# Shaping a nanobody against a RelE/ParE family toxin

The target is a type II toxin-antitoxin system RelE/ParE family toxin from Pseudomonadota.

Target sequence: MYEVVATPAFKLCLDRLICFLKTKYSPRKAQAIKSKIKKKLATNLPENPHIAPISNRLIELGIKDFRQYPVDKHNMVFYRINEDKKQLVLLAVMDSRQNIQKLLLEVMLLS

Starting nanobody, numbered sequentially rather than by an antibody scheme: QVQLQESGGGLVQPGGSLRLSCAASGFTIKKNGMYWVRQAPEKGLEWVSTIGVSPTTTYYKESVKGRFTVSRDNAKNTLYLQMNSLKPEDAAQYYCATAKLGPNGVFKAYRGQGTQVTVSS

The predicted pose of the binder on its target:
Amino acid sequence: MYEVVATPAFKLCLDRLICFLKTKYSPRKAQAIKSKIKKKLATNLPENPHIAPISNRLIELGIKDFRQYPVDKHNMVFYRINEDKKQLVLLAVMDSRQNIQKLLLEVMLLS
Amino acid sequence: QVQLQESGGGLVQPGGSLRLSCAASGFTIKKNGMYWVRQAPEKGLEWVSTIGVSPTTTYYKESVKGRFTVSRDNAKNTLYLQMNSLKPEDAAQYYCATAKLGPNGVFKAYRGQGTQVTVSS
């Protein structure tokens, strides 16, 4: 069973996503999506951490060994597996249509 | 120790050109995506351009597309930004940046101290 570890970048990305969803839909809908994301990251993904493919978009930035995992039609999670520590390290979450390199840079530089 | 040092900024007239350089030390840019960001007075940091590990993998903010060209010289470990047709809205402190994954799985962003670009008639 892998331990799930959220990075500061992931937490900021999640907050940004939830704020966007509150504005686009409603606080109730945003909370439902947040809960679905958290549930998949807490249960489904730790049981089968290698299910998601390595992210080609991150490889182009020299960021190796990160996987992209679709939570639903529109939402994508990026994570890495630390086999030595049995950890899933969460990098980011976003709408799959967003530019990951732009988002990561903004989040990391703002933090 | 990762260090980035920008240069090439200055004062230029609208429509003019500047070429920014970013010298990297303590790591090789060859294996890293590299970024240009800028900050104007009273504004937050703004992404300008990205170049991937492949020098043909380039991305630009829409308002600079066609005017700015990012490039890299891996042998010199140097990143460039060619800025043409400069507008007053391009005036800012320009930084180069990269992100690297630490051994604990946390991203760390690196950027230089920046170089000032001023556009005035």

All structures and outcomes here are computed predictions, not measurements, and real binding may differ.

## 1. What does p.Ala109Leu do in CDR3?

Result: The design ranks lower than the starting nanobody, which remains the reference.

Binder Ala109 rests against target Met108. Leucine cannot be placed reliably, so its contacts are unknown, though the spot may simply be too tight for it.

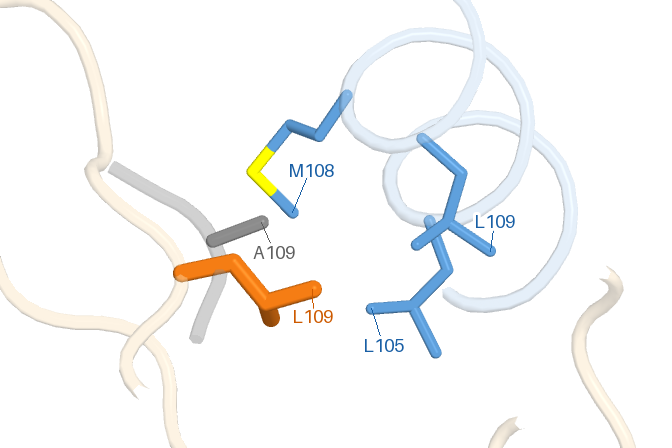
The p.Ala109Leu change, with the old side chain in gray, the new one in orange, and target Leu105, Met108 and Leu109 in blue. Here and below, any dashes link polar atoms that lie close in one sampled model; the text follows the consensus of the predictions, so the two can differ.

## 2. How does p.Val106His fare in the same loop?

Result: The change is predicted to be tolerated, with no real gain, and is not kept.

Binder Val106 only grazes Thr7, on a target strand. Histidine makes fuller contact, and binder Arg111 also meets target Leu109, yet these additions do not lift the ranking.

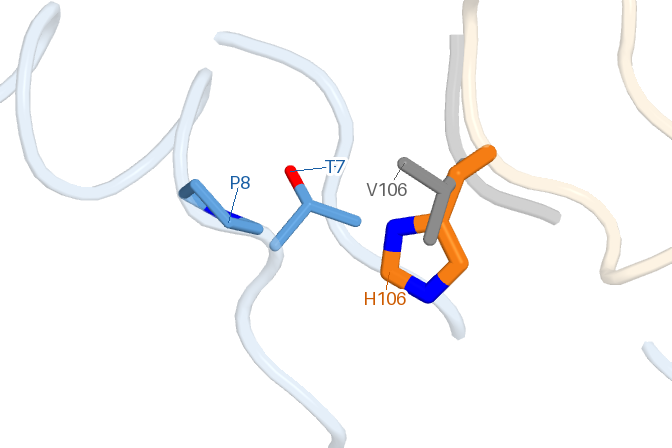
The p.Val106His change beside target Thr7 and Pro8.

## 3. Does p.Thr57Ser matter in CDR2?

Result: The ranking stays about level, and the reference stands.

Binder Thr57 brushes target Glu60. Serine keeps the hydroxyl and drops a methyl group. Its position is uncertain, but the methyl appears to contribute little.

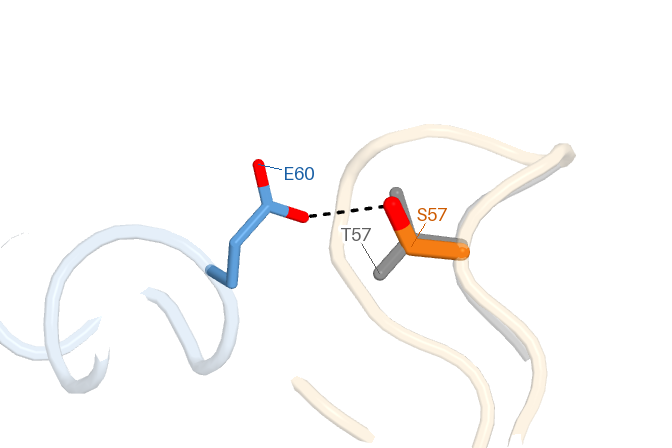
The p.Thr57Ser change near target Glu60.

## 4. What happens with p.Gly33Met/p.Thr50His?

Result: The modelled interaction gets weaker, and both changes are dropped.

In CDR1, Gly33 forms a backbone-to-backbone hydrogen bond with target Leu61, while Thr50 in CDR2 lies against target Gln101. Neither larger replacement settles into a dependable position. Crowding is plausible, but either change could be responsible.

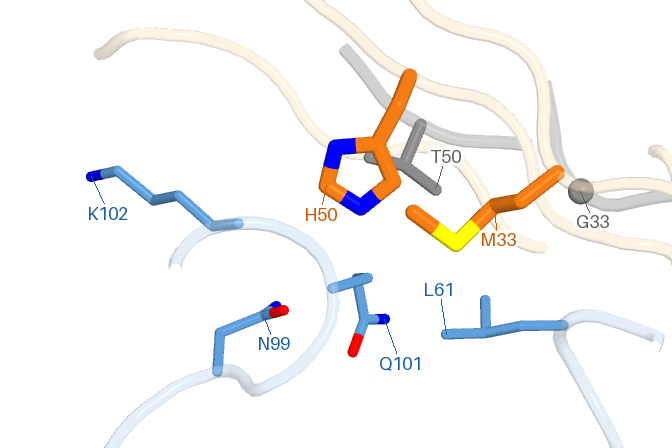
The p.Gly33Met/p.Thr50His changes with target Leu61, Asn99, Gln101 and Lys102.

## 5. Where does p.Lys30Arg/p.Asn32Ser rank?

Result: It ranks about even with the reference and is not carried forward.

Both changes are conservative and lie in CDR1. Neither lysine nor arginine at position 30 holds a lasting contact, and serine skims target Leu61 just as asparagine does. These side chains seem peripheral.

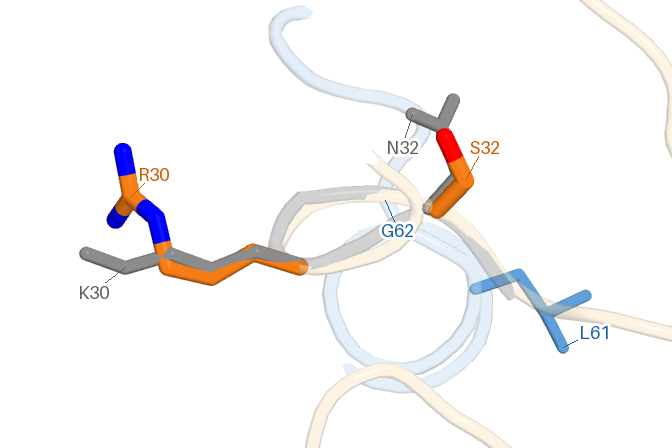
The p.Lys30Arg/p.Asn32Ser changes with target Leu61 and Gly62.

## 6. What is the effect of p.Thr57Arg/p.Asn104Tyr?

Result: The modelled interaction is essentially unchanged, so the reference stays.

Thr57 in CDR2 and Asn104 in CDR3 make only glancing contact with target Glu60 and Arg80, respectively. Arginine could in principle pair with the glutamate, but both new side chains are too uncertainly placed to support any such claim.

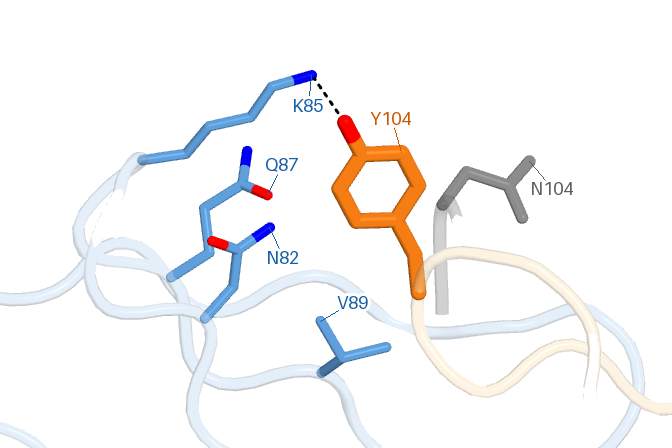
The p.Asn104Tyr change with target Asn82, Lys85, Gln87 and Val89.

## 7. How does CDR3 respond to p.Phe107Leu?

Result: The design ranks higher and becomes the reference.

Binder Phe107 sits in a hydrophobic patch formed by target Ile63, Phe66, Leu91 and Met108. Leucine gives up Phe66 and keeps the rest. Elsewhere, binder Trp47 gains contact with target Gln101, and binder Thr50 hydrogen-bonds to that same glutamine. A smaller, still nonpolar side chain may let the nanobody seat itself more comfortably.

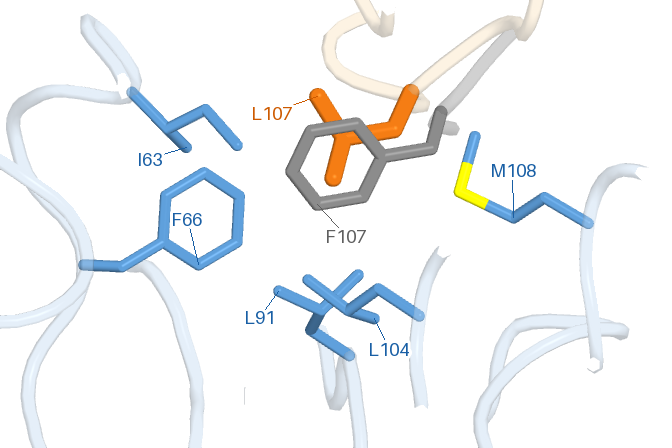
The p.Phe107Leu change among target Ile63, Phe66, Leu91, Leu104 and Met108.

## 8. What follows from p.Ala99Leu/p.Leu101Lys?

Result: This CDR3 pair is predicted to be advantageous and joins Leu107 in the reference.

Binder Ala99 scarcely reaches target Met108, whereas leucine lies against Leu104, Met108 and Leu109, a nonpolar helical surface that suits it. At binder position 101, lysine retains leucine's contact with target Phe66 and adds a salt bridge to Asp65, although it approaches the like charge of Arg80.

Binder Asn104 also gains a backbone hydrogen bond with target Arg80, while binder Trp47 leaves target Gln101. Since the changes arrive together, neither can take the credit alone.

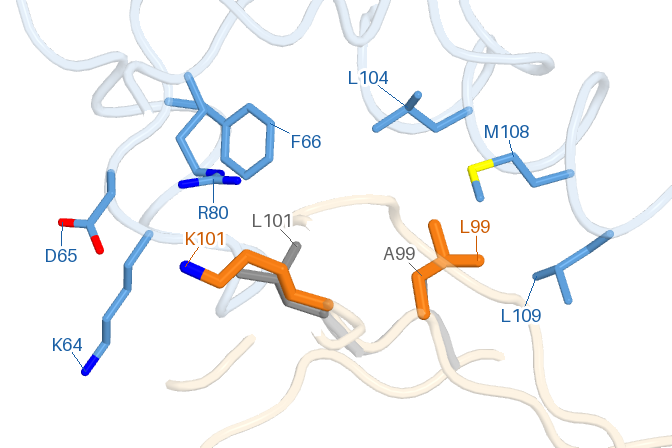
The p.Ala99Leu/p.Leu101Lys changes with target Asp65, Phe66, Arg80, Leu104, Met108 and Leu109.

## 9. What does p.Lys101Tyr do?

Result: The modelled interaction gets much stronger, making this design the new reference.

The salt bridge to target Asp65 and the contact with Phe66 disappear, as does the positive charge beside Arg80. Tyrosine instead nestles against target Ile63, Arg80 and Leu91 and hydrogen-bonds to the backbone of Lys64. A ring with a polar tip seems well matched to this mixed surface, and relief of charge repulsion may help.

Other contacts shift too. Binder Trp47 reaches target Leu110 and binder Val53 leans on target Glu60, while binder Asn104, Leu107 and Ala109 lose their links to target Arg80, Leu91 and Leu109, respectively.

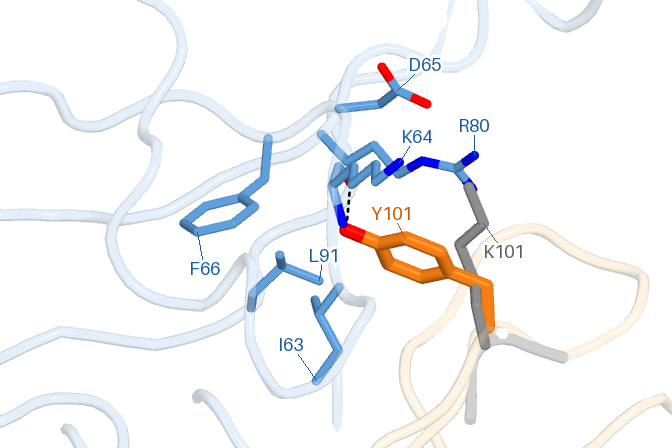
The p.Lys101Tyr change with target Ile63, Lys64, Asp65, Phe66, Arg80 and Leu91.

## 10. How does p.Thr56Ser/p.Tyr101Leu compare?

Result: It ranks lower, so the reference keeps Thr56 and Tyr101.

Position 56 in CDR2 has no consistent partner with either residue. Leucine at 101 meets target Phe66 and Arg80, but lacks tyrosine's contacts with Ile63 and Leu91 and cannot make its hydrogen bond to Lys64. That loss is the likelier cause, even though binder Leu107 regains target Leu91, but this design does not isolate it.

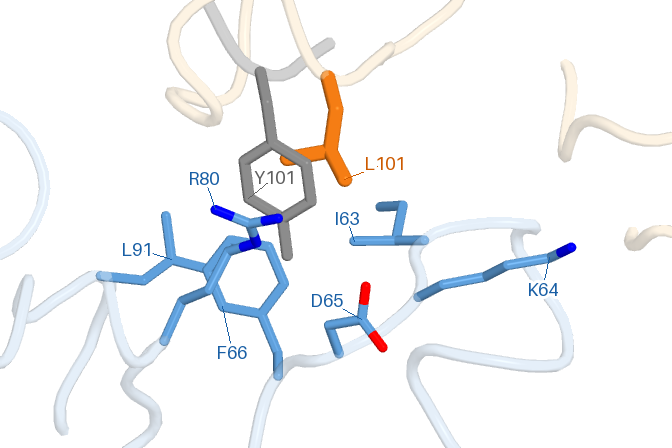
The p.Tyr101Leu change with target Ile63, Lys64, Phe66, Arg80 and Leu91.

## 11. What comes of p.Val53Lys in CDR2?

Result: The change is predicted to be damaging and is left behind.

Binder Val53 hydrogen-bonds through its backbone to target Glu60 and also rests against it. Lysine preserves all this and reaches target Gly62, but forms no salt bridge with the glutamate. Farther off, binder Trp47 loses target Leu110, while binder Ala97, Leu107 and Ala109 gain nonpolar contacts. The contacts do not clearly explain the drop.

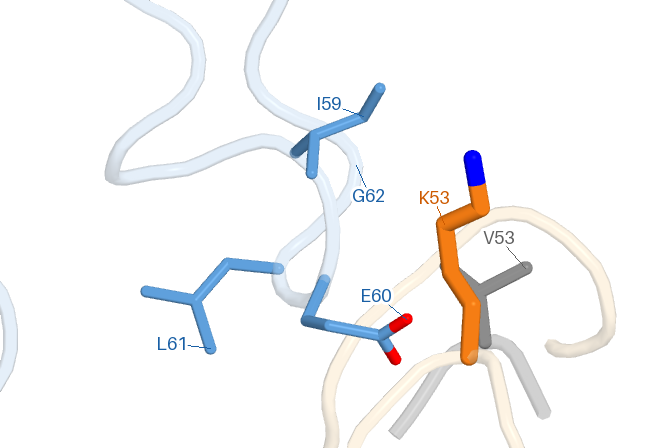
The p.Val53Lys change beside target Ile59, Glu60, Leu61 and Gly62.

## 12. And what about p.Val53Ala?

Result: The ranking hardly moves, and Val53 stays in the reference.

Alanine keeps the backbone-to-backbone hydrogen bond with target Glu60 but sheds valine's other contacts there. Binder Ala97 and Ala109 pick up target Leu109. Valine's extra bulk appears dispensable, although the lysine result shows that keeping the backbone bond is no guarantee.

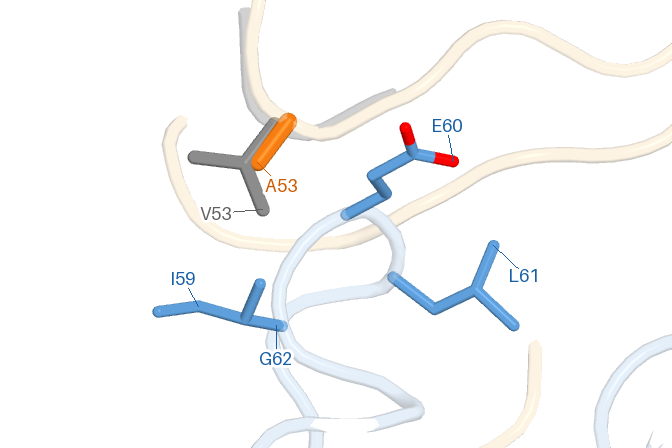
The p.Val53Ala change beside target Ile59, Glu60, Leu61 and Gly62.

## 13. Does p.Lys108Arg make a difference?

Result: The swap is predicted to be tolerated, without benefit, and is not adopted.

Lysine and arginine at this CDR3 position both make only faint contact with target Met108. With the charge preserved and no new partner, there seems little for the change to affect.

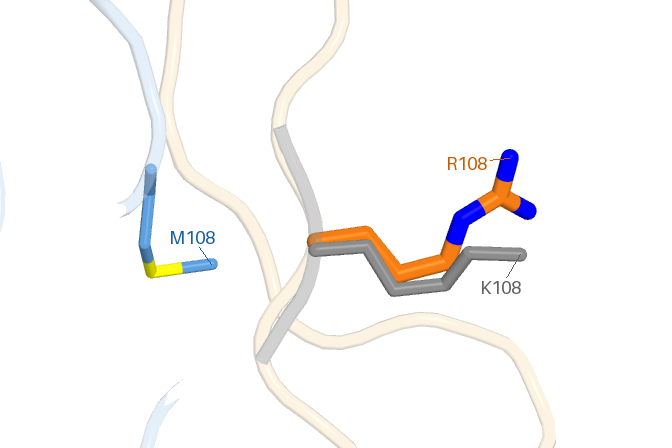
The binder's p.Lys108Arg change next to target Met108.

## 14. How does p.Lys31Asp/p.Val106Gln fare?

Result: The modelled interaction holds about steady, and the reference is unchanged.

Position 31 in CDR1 lightly brushes target Leu61 and Gly62 whichever charge it carries. In CDR3, Val106 now lies against target Thr7 and Val89, and glutamine keeps only Thr7. Binder Leu107 gains target Leu104. Both changed sites look permissive, though opposing effects could be cancelling.

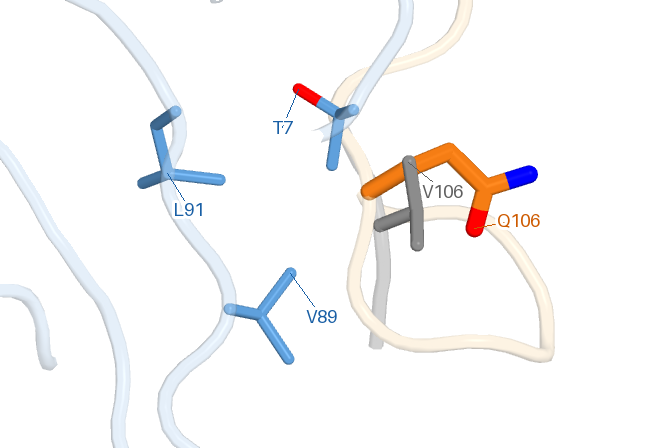
The p.Val106Gln change with target Thr7, Val89 and Leu91.

## 15. What is the effect of p.Tyr101Phe?

Result: The design ranks lower, and tyrosine is retained.

This change removes only the hydroxyl. The ring still meets target Ile63 and picks up Phe66, but loses Arg80, Leu91 and the hydrogen bond to the Lys64 backbone. Binder Tyr35, Trp47 and Leu99 also lose nonpolar contacts, despite some gains in the framework.

An aromatic ring alone is therefore not enough in these predictions. The hydroxyl probably both supplies a bond and holds the ring in place.

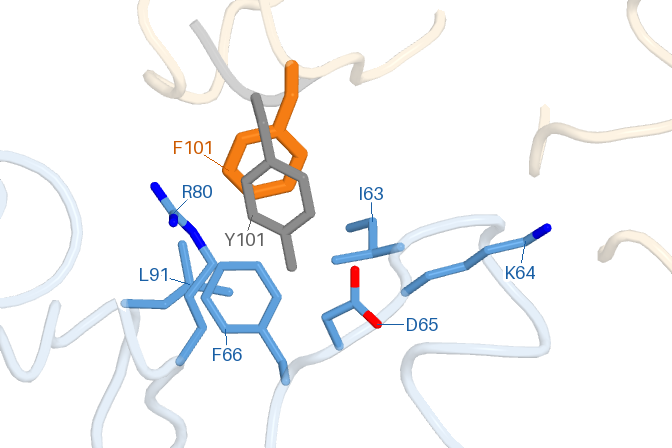
The p.Tyr101Phe change with target Ile63, Lys64, Phe66, Arg80 and Leu91.

## 16. What happens with p.Gly105Tyr/p.Leu107Phe?

Result: The modelled interaction gets far weaker, and neither CDR3 change is kept.

Binder Gly105 just skirts target Arg80 and Val89, whereas tyrosine presses against both and Asn82. Phenylalanine at 107 adds target Phe66 and Leu91 to leucine's contacts with Ile63 and Met108. However, binder Tyr35, Trp47 and Leu99 part from target Leu109, Leu110 and Ile63, respectively, as other contacts form.

The added bulk may shift how the nanobody sits, and losing glycine may strain the loop. Design 7 also favors leucine over phenylalanine, but the share owed to Tyr105 is unknown.

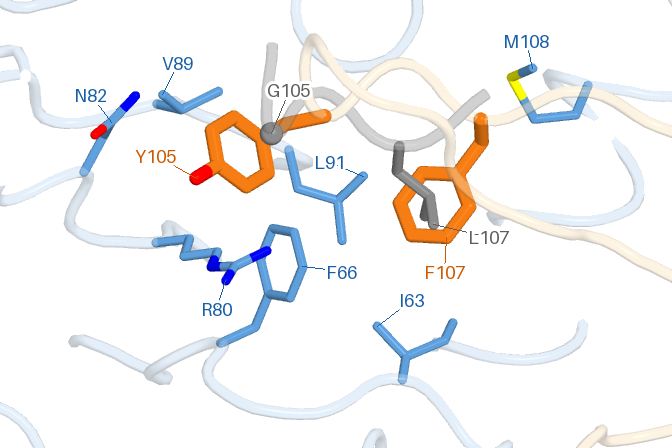
The p.Gly105Tyr/p.Leu107Phe changes with target Ile63, Phe66, Arg80, Asn82, Val89, Leu91 and Met108.

## 17. Where does p.Tyr35Ile/p.Tyr101Ala land?

Result: The pair is predicted to be damaging, so the reference stands.

Tyr35 in CDR1 spans target Leu61, Leu105 and Leu109, while isoleucine reaches only Leu105. Alanine at binder position 101 loses tyrosine's packing and hydrogen bond, leaving a slight touch on target Phe66. New contacts from binder Ser54 and Leu107 apparently fail to compensate. Either truncation, or both, could drive the decline.

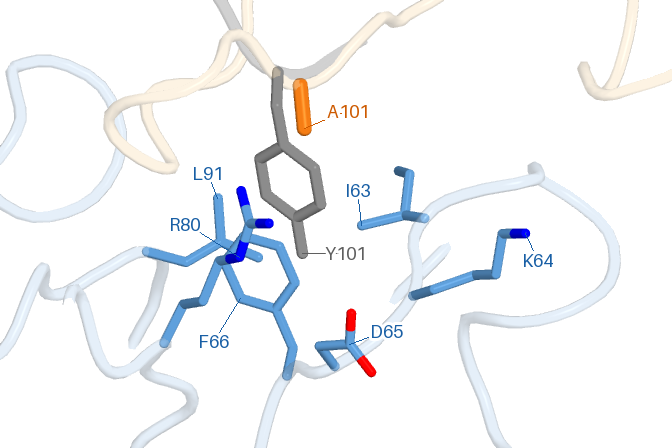
The p.Tyr101Ala change with target Ile63, Lys64, Phe66, Arg80 and Leu91.

## 18. How does p.Val53Gly/p.Leu99Phe compare?

Result: It ranks far lower and is not carried forward.

Glycine at binder position 53 loses hold of target Glu60, backbone hydrogen bonds included, and binder Thr57 lets go as well. Phenylalanine at 99 keeps target Ile63 and Met108 but trades Leu109 for Leu104 and Leu105, and the framework contacts rearrange.

Glycine may leave CDR2 too flexible to hold the backbone bond that alanine preserves, or the larger ring may displace the nanobody. The two effects cannot be separated here.

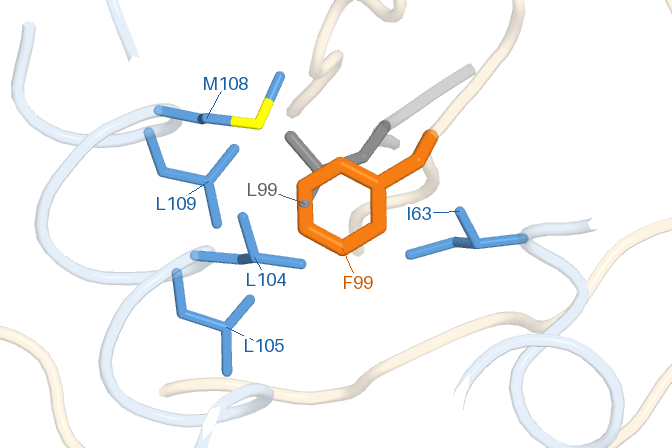
The p.Leu99Phe change with target Ile63, Leu104, Leu105, Met108 and Leu109.

## The top-ranked design

Design 9 is the best overall and ranks far higher than the start. It carries p.Ala99Leu/p.Leu101Tyr/p.Phe107Leu, all in CDR3, and its interface is predicted with confidence.

Final sequence: QVQLQESGGGLVQPGGSLRLSCAASGFTIKKNGMYWVRQAPEKGLEWVSTIGVSPTTTYYKESVKGRFTVSRDNAKNTLYLQMNSLKPEDAAQYYCATLKYGPNGVLKAYRGQGTQVTVSS

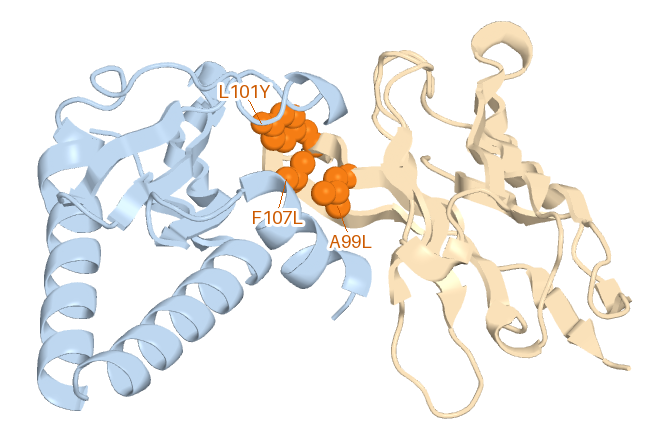
The whole final complex, with the target in pale blue, the binder in pale orange and the side chains that differ from the start as orange spheres.

## What this target wants from a binder

The predictions favor a CDR3 that fits the hydrophobic surface around target Ile63, Leu91 and Met108 without overfilling it. The clearest preference is tyrosine at binder position 101, whose ring lies against target Ile63, Arg80 and Leu91 while its hydroxyl reaches the Lys64 backbone. Leucine is favored over phenylalanine at binder position 107. Leucine also appears to suit position 99, though it is never tested alone.

Around this core, binder Tyr35, Leu45 and Trp47 offer large hydrophobic side chains to the target's helical leucines. Binder Gly33 and Val53 bond backbone to backbone with target Leu61 and Glu60, and either valine or alanine serves at 53.

On the binder, the predictions argue against replacing Tyr101, even with phenylalanine, and against leucine at 109 or lysine at 53. Paired changes also cast doubt on extra bulk at 33, 50 and 105, phenylalanine at 99, isoleucine at 35 and glycine at 53. The changes tried at 30, 31, 32, 57, 104, 106 and 108 make little predicted difference.